# Mutations in a nanobody against Peptidase C26

The target was Peptidase C26 from Actinomycetes.

Target sequence: MNSHRPTLLISNVLPARPGDPAYNAICMRLWDRLLSAALPTWHVVREYAQEDGPEGARLRVRGADAIVVMGGEDVHPSLYGRPQGYEGEGRHWYRADLGQLALIDHARATGTPLLGICRGMQLINVAFGGTLEQHIEGAEGTHTNPLILTDHRFVRHGVRVAAGMELYRALGPLLTGASTVVSSAHHQRVDAPGEGLAVCATAEDGTVEAVEHRDAPIIGVQWHPEDPAADIDQLRALLAHLDARRAPRLERVSTTLAA

Starting nanobody, numbered sequentially along the chain: ELQLVESGGGLVQAGGSLTVSCAASGRTFGLYDFGWSRQAPGKERELVAGIDVFGDTNYADTVKGRFTISRDNAKNTLYLQMNSLKPEDTAMYYCAAKHFLDRTNEFEYWGQGTQVTVSG

The two are predicted to dock like this:
């Protein structure tokens, strides 16, 4: 008899970027890895935030028991009060930003567990009023591989995970001395953490590598646990932690005027 | 920290139209839900229109179909277009804001208001 699996909503920015097969190939490899780790225990629903927008995201998330917001291009700088035109500036998908903000809002309002990966962590930070450093000076070789699009190899570096926090509980057996090695591909990082967020992992250079909300079951990691070359047990532990954090959902209290 | 300044109020004839504006500064405009409230002399404050960060709107029944709330995130400005005005719309109109992740039912920031007077 088939068991009833909880539903995991996984949000990507787009199904493909026209004219960018190298980027599409990396996105597919990361998706395939995450999907393979989730399928044994989750019923997976995929959404594309640029196509869905906030209205579509709110519809799709109603049945979700947990949420993953995957990586992608740069968060639009207007969302953290900074100008465009910075070094290394990636593409912006503003409708996707709004769609994924709606997922974070849902997680905050209902207690639905949410994991943000890479850009997903940065968007969590921005949603809570934090800021991003728009381009890490010296990021190549430290936080991203200059040939990642051709070699598909991430930079590997250590992170230290703060004891006594939810991320530490999720990864504990996999840590060595509160540390682990992670796969990295990002040129931006958290500048000021958002309200209600606590830093729960850092790199040796002081880069914020993970944040978690003090009250809501929301965690973001800056690295890529879904890199095919990474230890899949870390990805499985993060997904198991989402399952463990599920609680009865509360109905949202309306703050709008009666029509 | 978030500062809200209304403008555009004035005297208008019944059946006329008026747009009031609210300029916001001090925080990132695009992460706030906004509303317009009004208070007539001797009456309680009434929220007449709301708009969230995603652009979804809601209206009080007394203004539905006549008033339109909008936001321009590039200009950090909130608008209320009021058409088919009635003497009953005479009030001080206030701009209000809350962060979109704030789970309370209360606006956190308020402007000083702009007077709209509808003569009939």
């Amino acid at each position: 008899m088939n068991s009833h699996r909880p539903t995991l909503l996984i949000s990507n920015v787009l199904p493909a970027r026209p004219g960018d097969p190298a980027y599409n190939a990396i996105c597919m490899r990361l998706w395939d890895r995450l999907l393979s780790a989730a399928l044994p225990t989750w019923h997976v629903v995929r959404e594309y935030a640029q196509e869905d927008g906030p209205e579509g995201a709110r519809l799709r998330v109603r049945g979700a028991d947990a949420i993953v917001v995957m990586g992608g291009e740069d968060v639009h700088p207007s969302l953290y009060g900074r100008p465009q035109g910075y070094e290394g500036e990636g593409r912006h998908w503003y409708r996707a930003d709004l769609g994924q903000l709606a997922l974070i809002d849902h997680a905050r309002a209902t207690g639905t567990p949410l994991l943000g990966i890479c850009r997903g962590m940065q968007l969590i930070n921005v949603a809570f009023g934090g800021t991003l450093e728009q381009h890490i000076e010296g990021a190549e070789g430290t936080h991203t591989n200059p040939l990642i699009l051709t070699d598909h190899r991430f930079v590997r570096h250590g992170v230290r995970v703060a004891a006594g926090m939810e991320l530490y509980r999720a990864l504990g057996p996999l840590l060595t001395g509160a540390s682990t090695v992670v796969s990295s591909a990002h040129h931006q990082r958290v500048d000021a953490p958002g309200e209600g967020l606590a830093v729960c992992a850092t790199a040796e250079d002081g880069t914020v590598e993970a944040v978690e909300h003090r009250d809501a079951p929301i965690i973001g990691v800056q690295w890529h646990p879904e890199d095919p070359a990474a230890d899949i047990d870390q990805l499985r532990a993060l997904l198991a932690h989402l399952d463990a954090r599920r609680a009865p959902r509360l109905e949202r209290v309306s703050t709008t005027l009666a029509a | 920290e978030l500062q809200l300044v209304e403008s555009g109020g004035g005297l208008v004839q019944a059946g006329g139209s008026l747009t009031v504006s609210c300029a916001a500064s001090g925080r990132t405009f695009g992460l706030y839900d906004f509303g317009w409230s009004r208070q007539a002399p001797g009456k309680e404050r009434e929220l007449v229109a709301g708009i969230d960060v995603f652009g979804d709107t809601n209206y009080a029944d007394t203004v539905k179909g006549r008033f339109t709330i909008s936001r321009d995130n590039a200009k950090n400005t909130l608008y209320l277009q009021m058409n088919s005005l009635k003497p009953e719309d005479t009030a001080m109109y206030y701009c209000a804001a809350k962060h979109f992740l704030d789970r309370t039912n209360e606006f956190e920031y308020w402007g000083q208001g702009t007077q709209v007077t509808v003569s009939g």

Nothing here was measured; the structures and outcomes alike were computed predictions.

## CDR2, position 58

Per the model, binding after N58->K moved neither clearly up nor down relative to the starting design. The binder's asparagine had only grazed target L257, and lysine found no lasting partner, so there was probably little to lose. The starting design remained the template, the best design so far and the basis of the next variant.

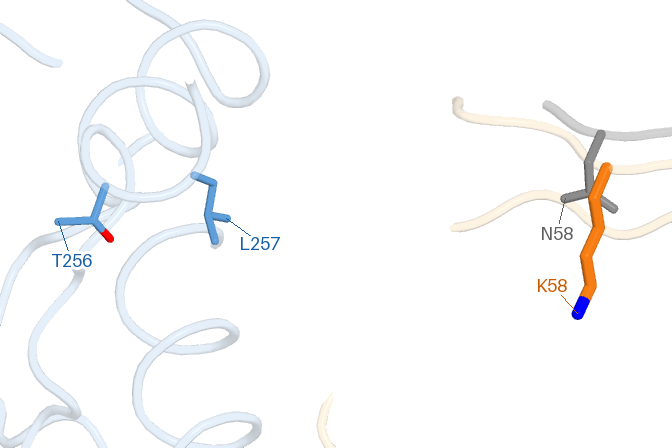
N58->K near target T256 and L257, with the old side chain gray, the new one orange and target residues blue. Here and below, any dashes link polar atoms that lie close in one sampled model; the description keeps to bonds found in a majority of the models.

## CDR3, positions 100 and 101

F100->K gave a far looser predicted binder than the template. Binder F100 had rested against target L101, D105 and A127, all in helices, and the variant could not be placed reliably. Lysine might have paired with D105, but the site apparently needed the ring's broad nonpolar face.

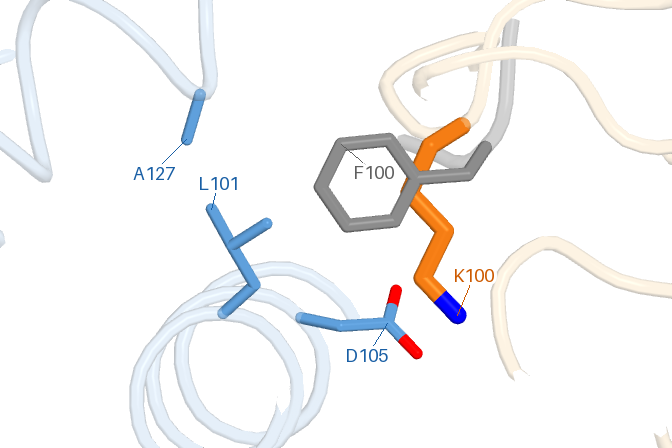
F100->K laid onto the template's pose, with target L101, D105 and A127.

With F100->R in place, predicted binding fell steeply. Arginine offered a flat group as well as a charge, yet no credible complex emerged. Both mutations suggested that a nearby aspartate could not repay the cost of burying a charge against target L101 and A127.

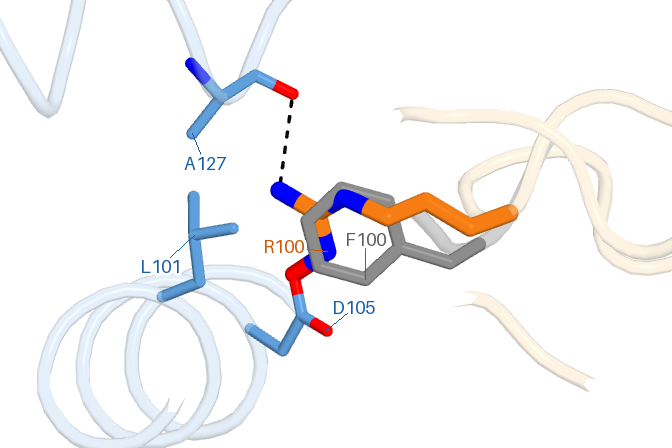
F100->R beside target L101, D105 and A127.

L101->R left the binder's modelled hold much looser than the template's. The binder's leucine had lain against target D105, A127 and F128, whereas the arginine variant had no dependable placement. A charged group was presumably a poor substitute for hydrocarbon beside an alanine and an aromatic ring.

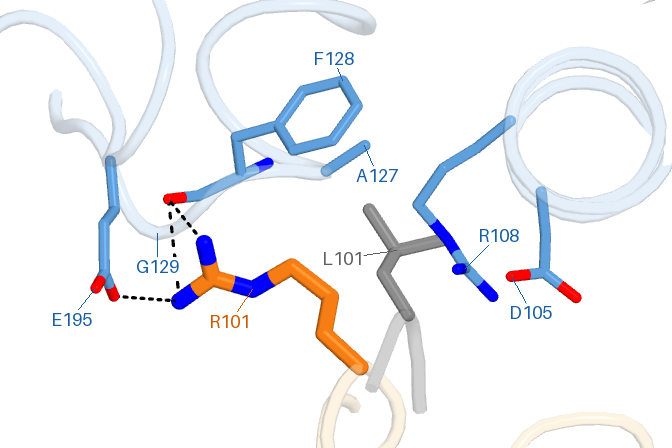
Binder L101->R among target D105, R108, A127 and F128.

## CDR1 and CDR2, positions 30 and 58

Our model estimated that G30->P + N58->K boosted binding. In CDR1, G30 had lacked a stable contact, while proline brushed target S78, L79 and Y94. Binder K58 now sat against target L257, which asparagine had only skimmed. Since N58->K alone had changed little, the proline probably mattered, perhaps by stiffening the loop, although it may have needed the lysine. Both mutations entered the template.

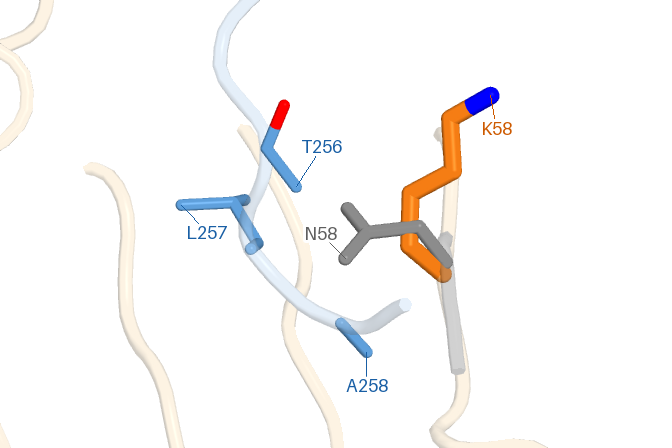
N58->K beside target T256, L257 and A258.

## CDR3, position 103

After R103->P, computed binding moved far below that of the new template. Binder R103 had stretched along target R108 and A109. The variant docked differently, with proline just reaching target R58. Losing the long side chain or constraining the backbone could each have been responsible.

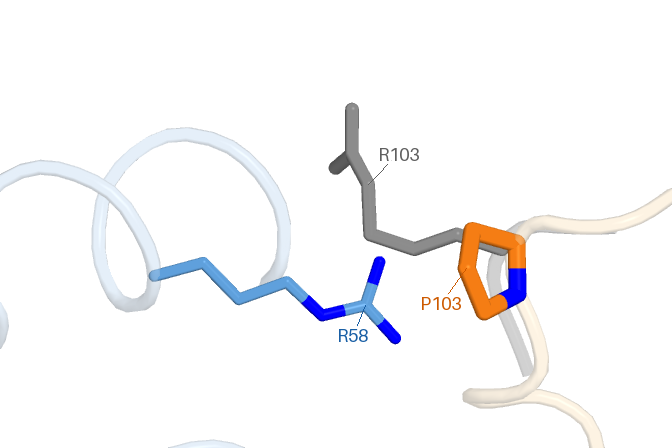
R103->P near target R58, with the old binder laid onto the new pose.

## The middle of CDR2, and CDR1 position 31

The variant V53->F + F54->Q was predicted to be a much looser binder than the template. Binder V53 had lightly touched target L98, and F54 had covered target P54, R58, L101 and A102. No trustworthy pose remained. Glutamine probably suited that largely nonpolar patch poorly, but the added bulk at binder position 53 could also have been to blame.

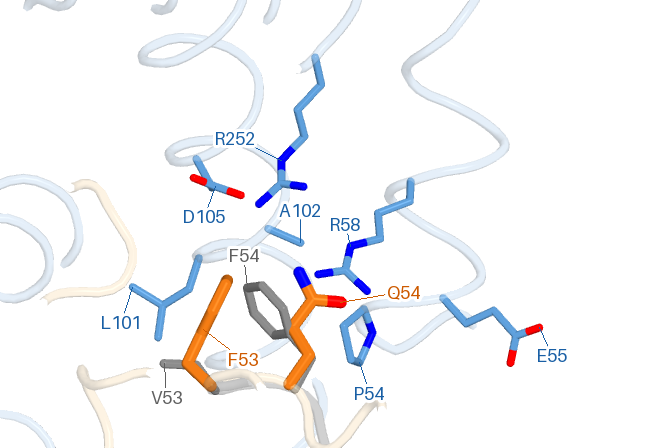
V53->F + F54->Q laid onto the template's pose, near target P54, R58, L101 and A102.

With L31->Y + D56->R in place, modelled binding dropped sharply. Binder L31 had leaned on target V126; in a different pose, tyrosine met target L79 and L101 and hydrogen-bonded to the L79 backbone. Binder D56 had formed a salt bridge with target R58, whereas arginine made no consistent contact. The charge reversal was a plausible culprit, though the two mutations were never separated.

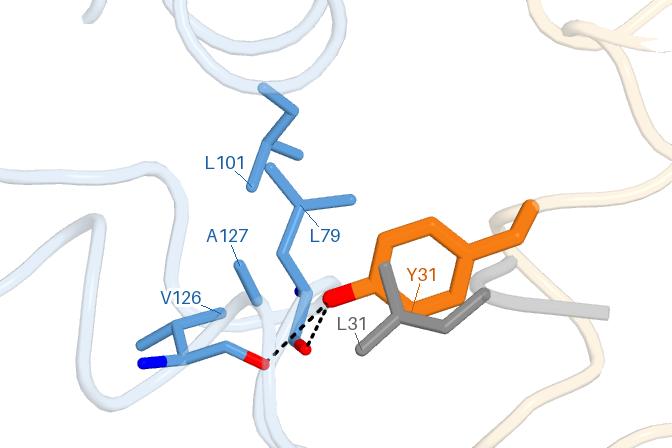
L31->Y among target L79, L101, V126 and A127.

## Along CDR3

L101->F + R103->N left the predicted grip on the target far looser. In the template, binder L101 had nestled among target D105, R108, A127 and F128, with binder R103 against R108 and A109. The variant could not be docked with confidence. A rigid ring may have fitted the leucine site badly, or asparagine may have lacked the reach of arginine.

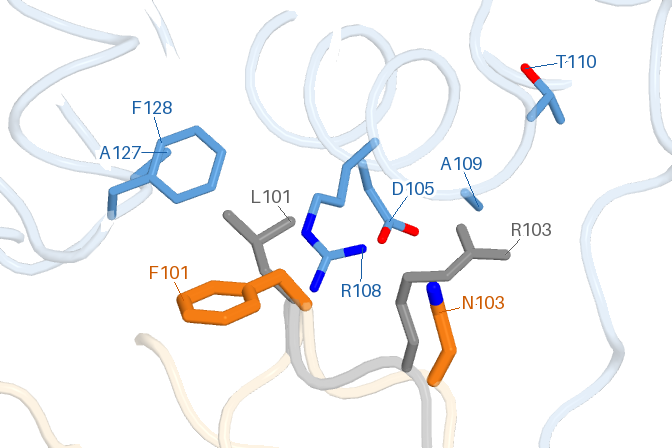
Binder L101->F + R103->N laid onto the template's pose, near target D105, R108, A109, A127 and F128.

The model estimated that H99->L greatly diminished binding. The binder's histidine had made a hydrogen bond to the backbone of target A127. Leucine, whose side chain could make no such bond, merely grazed target E195. That polar link had probably helped position the neighboring hydrophobic residues of CDR3.

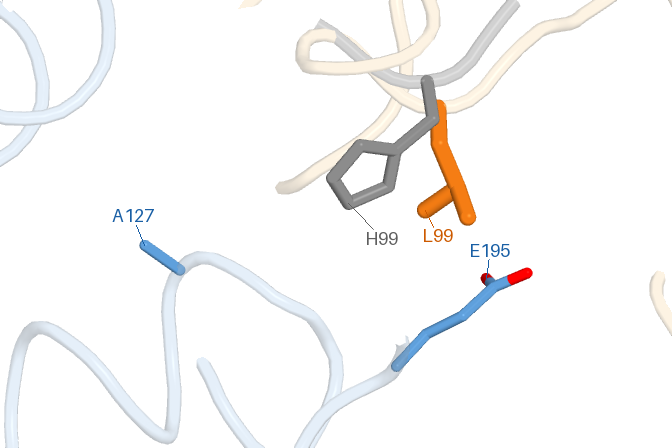
H99->L with target A127 and E195.

Predicted binding after F100->M moved steeply downward. Methionine kept the ring's contacts with target L101 and D105 but lost the one with A127. Taken with the lysine and arginine variants, this suggested that being nonpolar was not enough, and that the ring's shape and rigidity counted too. The template still carried only G30->P + N58->K.

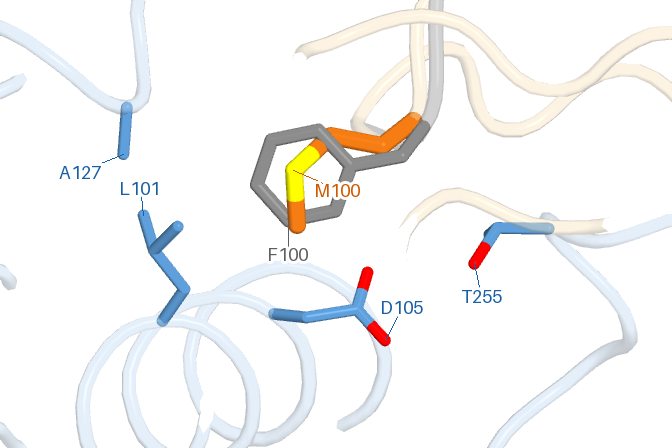
F100->M beside target L101, D105, A127 and T255.

## CDR2, position 53

V53->I produced a tighter predicted binder than the template. Valine had made glancing contact with target L98, and isoleucine, one carbon larger, lightly touched target L101 as well. A little more hydrocarbon plausibly suited the two leucines, although such faint contacts explained the gain only in part. The mutation was carried forward.

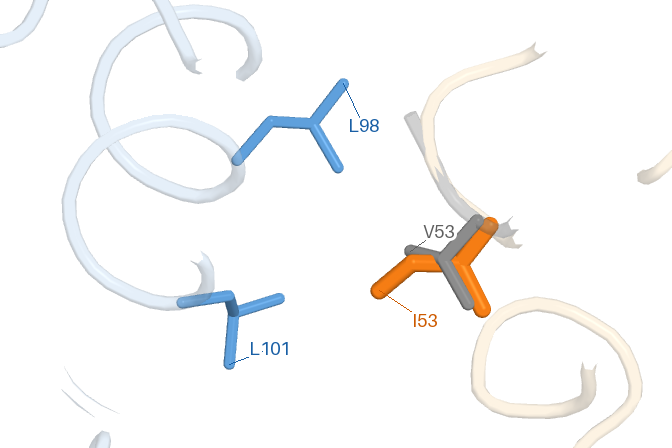
V53->I next to target L98 and L101.

## CDR3 opposite target R108

With R103->S in place, computed binding fell a long way. The binder's arginine had lain along target R108 and A109, despite the like charge of R108. Serine removed that repulsion but scarcely reached R108, and the pose shifted. As in the variants with proline or asparagine here, losing the long side chain may have cost more than the charge relief returned.

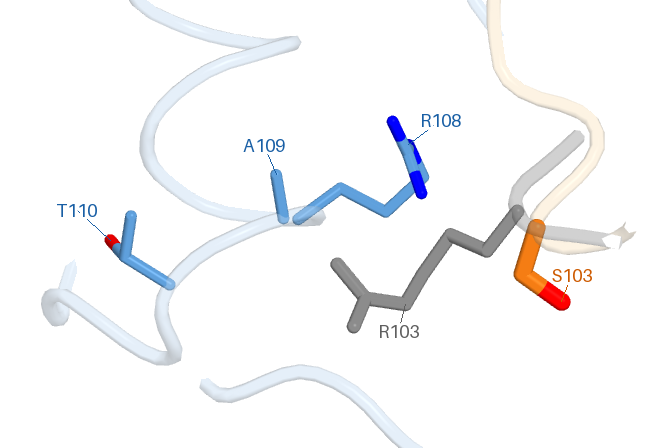
R103->S beside target R108, A109 and T110.

## CDR1, position 28

T28->P left the modelled hold on the target tighter than the template's. Threonine and proline both rested on target L79 and Y80, so the local partners did not explain the gain. Elsewhere, binder L31 picked up target L79, and binder R103 regained a salt bridge to target D105 seen in the starting design. Proline may have settled CDR1 and subtly reseated the nanobody. The mutation was kept.

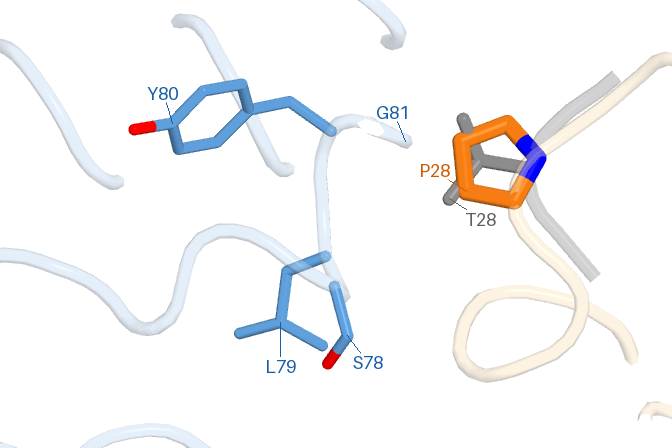
T28->P with target S78, L79, Y80 and G81.

## The interface as a whole

The best design carried T28->P + G30->P + V53->I + N58->K. It had a confidently modelled interface and was predicted to bind far better than the start.

Final sequence: ELQLVESGGGLVQAGGSLTVSCAASGRPFPLYDFGWSRQAPGKERELVAGIDIFGDTKYADTVKGRFTISRDNAKNTLYLQMNSLKPEDTAMYYCAAKHFLDRTNEFEYWGQGTQVTVSG

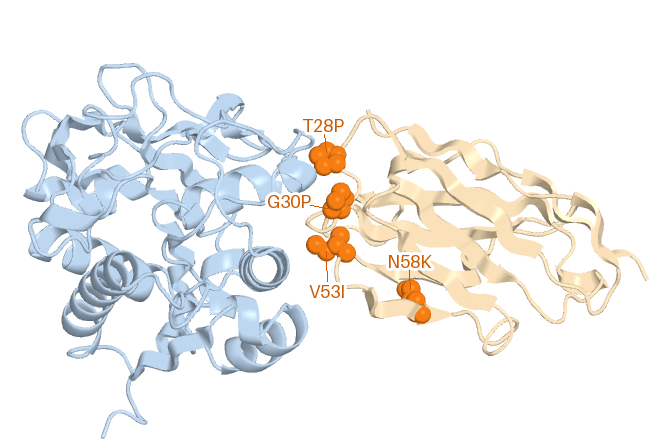
The final complex, with the target pale blue, the binder pale orange and side chains that differ from the start as orange spheres.

The predictions favored a binder that covered this helical surface with closely fitted nonpolar side chains and a few polar links. In CDR3, that meant H99 bonding to the backbone of target A127, an aromatic F100 against target L101 and A127, a leucine at 101 against target I104 and F128, and a long, positive R103 reaching target D105. In CDR2, it meant the ring of F54 on the patch around target A102 and an acidic D56 opposite target R58, although both were mutated only in double variants.

The predicted gains came from around that core: a slightly larger aliphatic residue at binder position 53, and CDR1 prolines facing target L79, at 28 and probably 30. Binder K58 was not among the final contacts. The predictions argued against positive charges at binder positions 100 and 101, a flexible replacement for F100, a nonpolar residue at 99 and a shorter side chain at 103.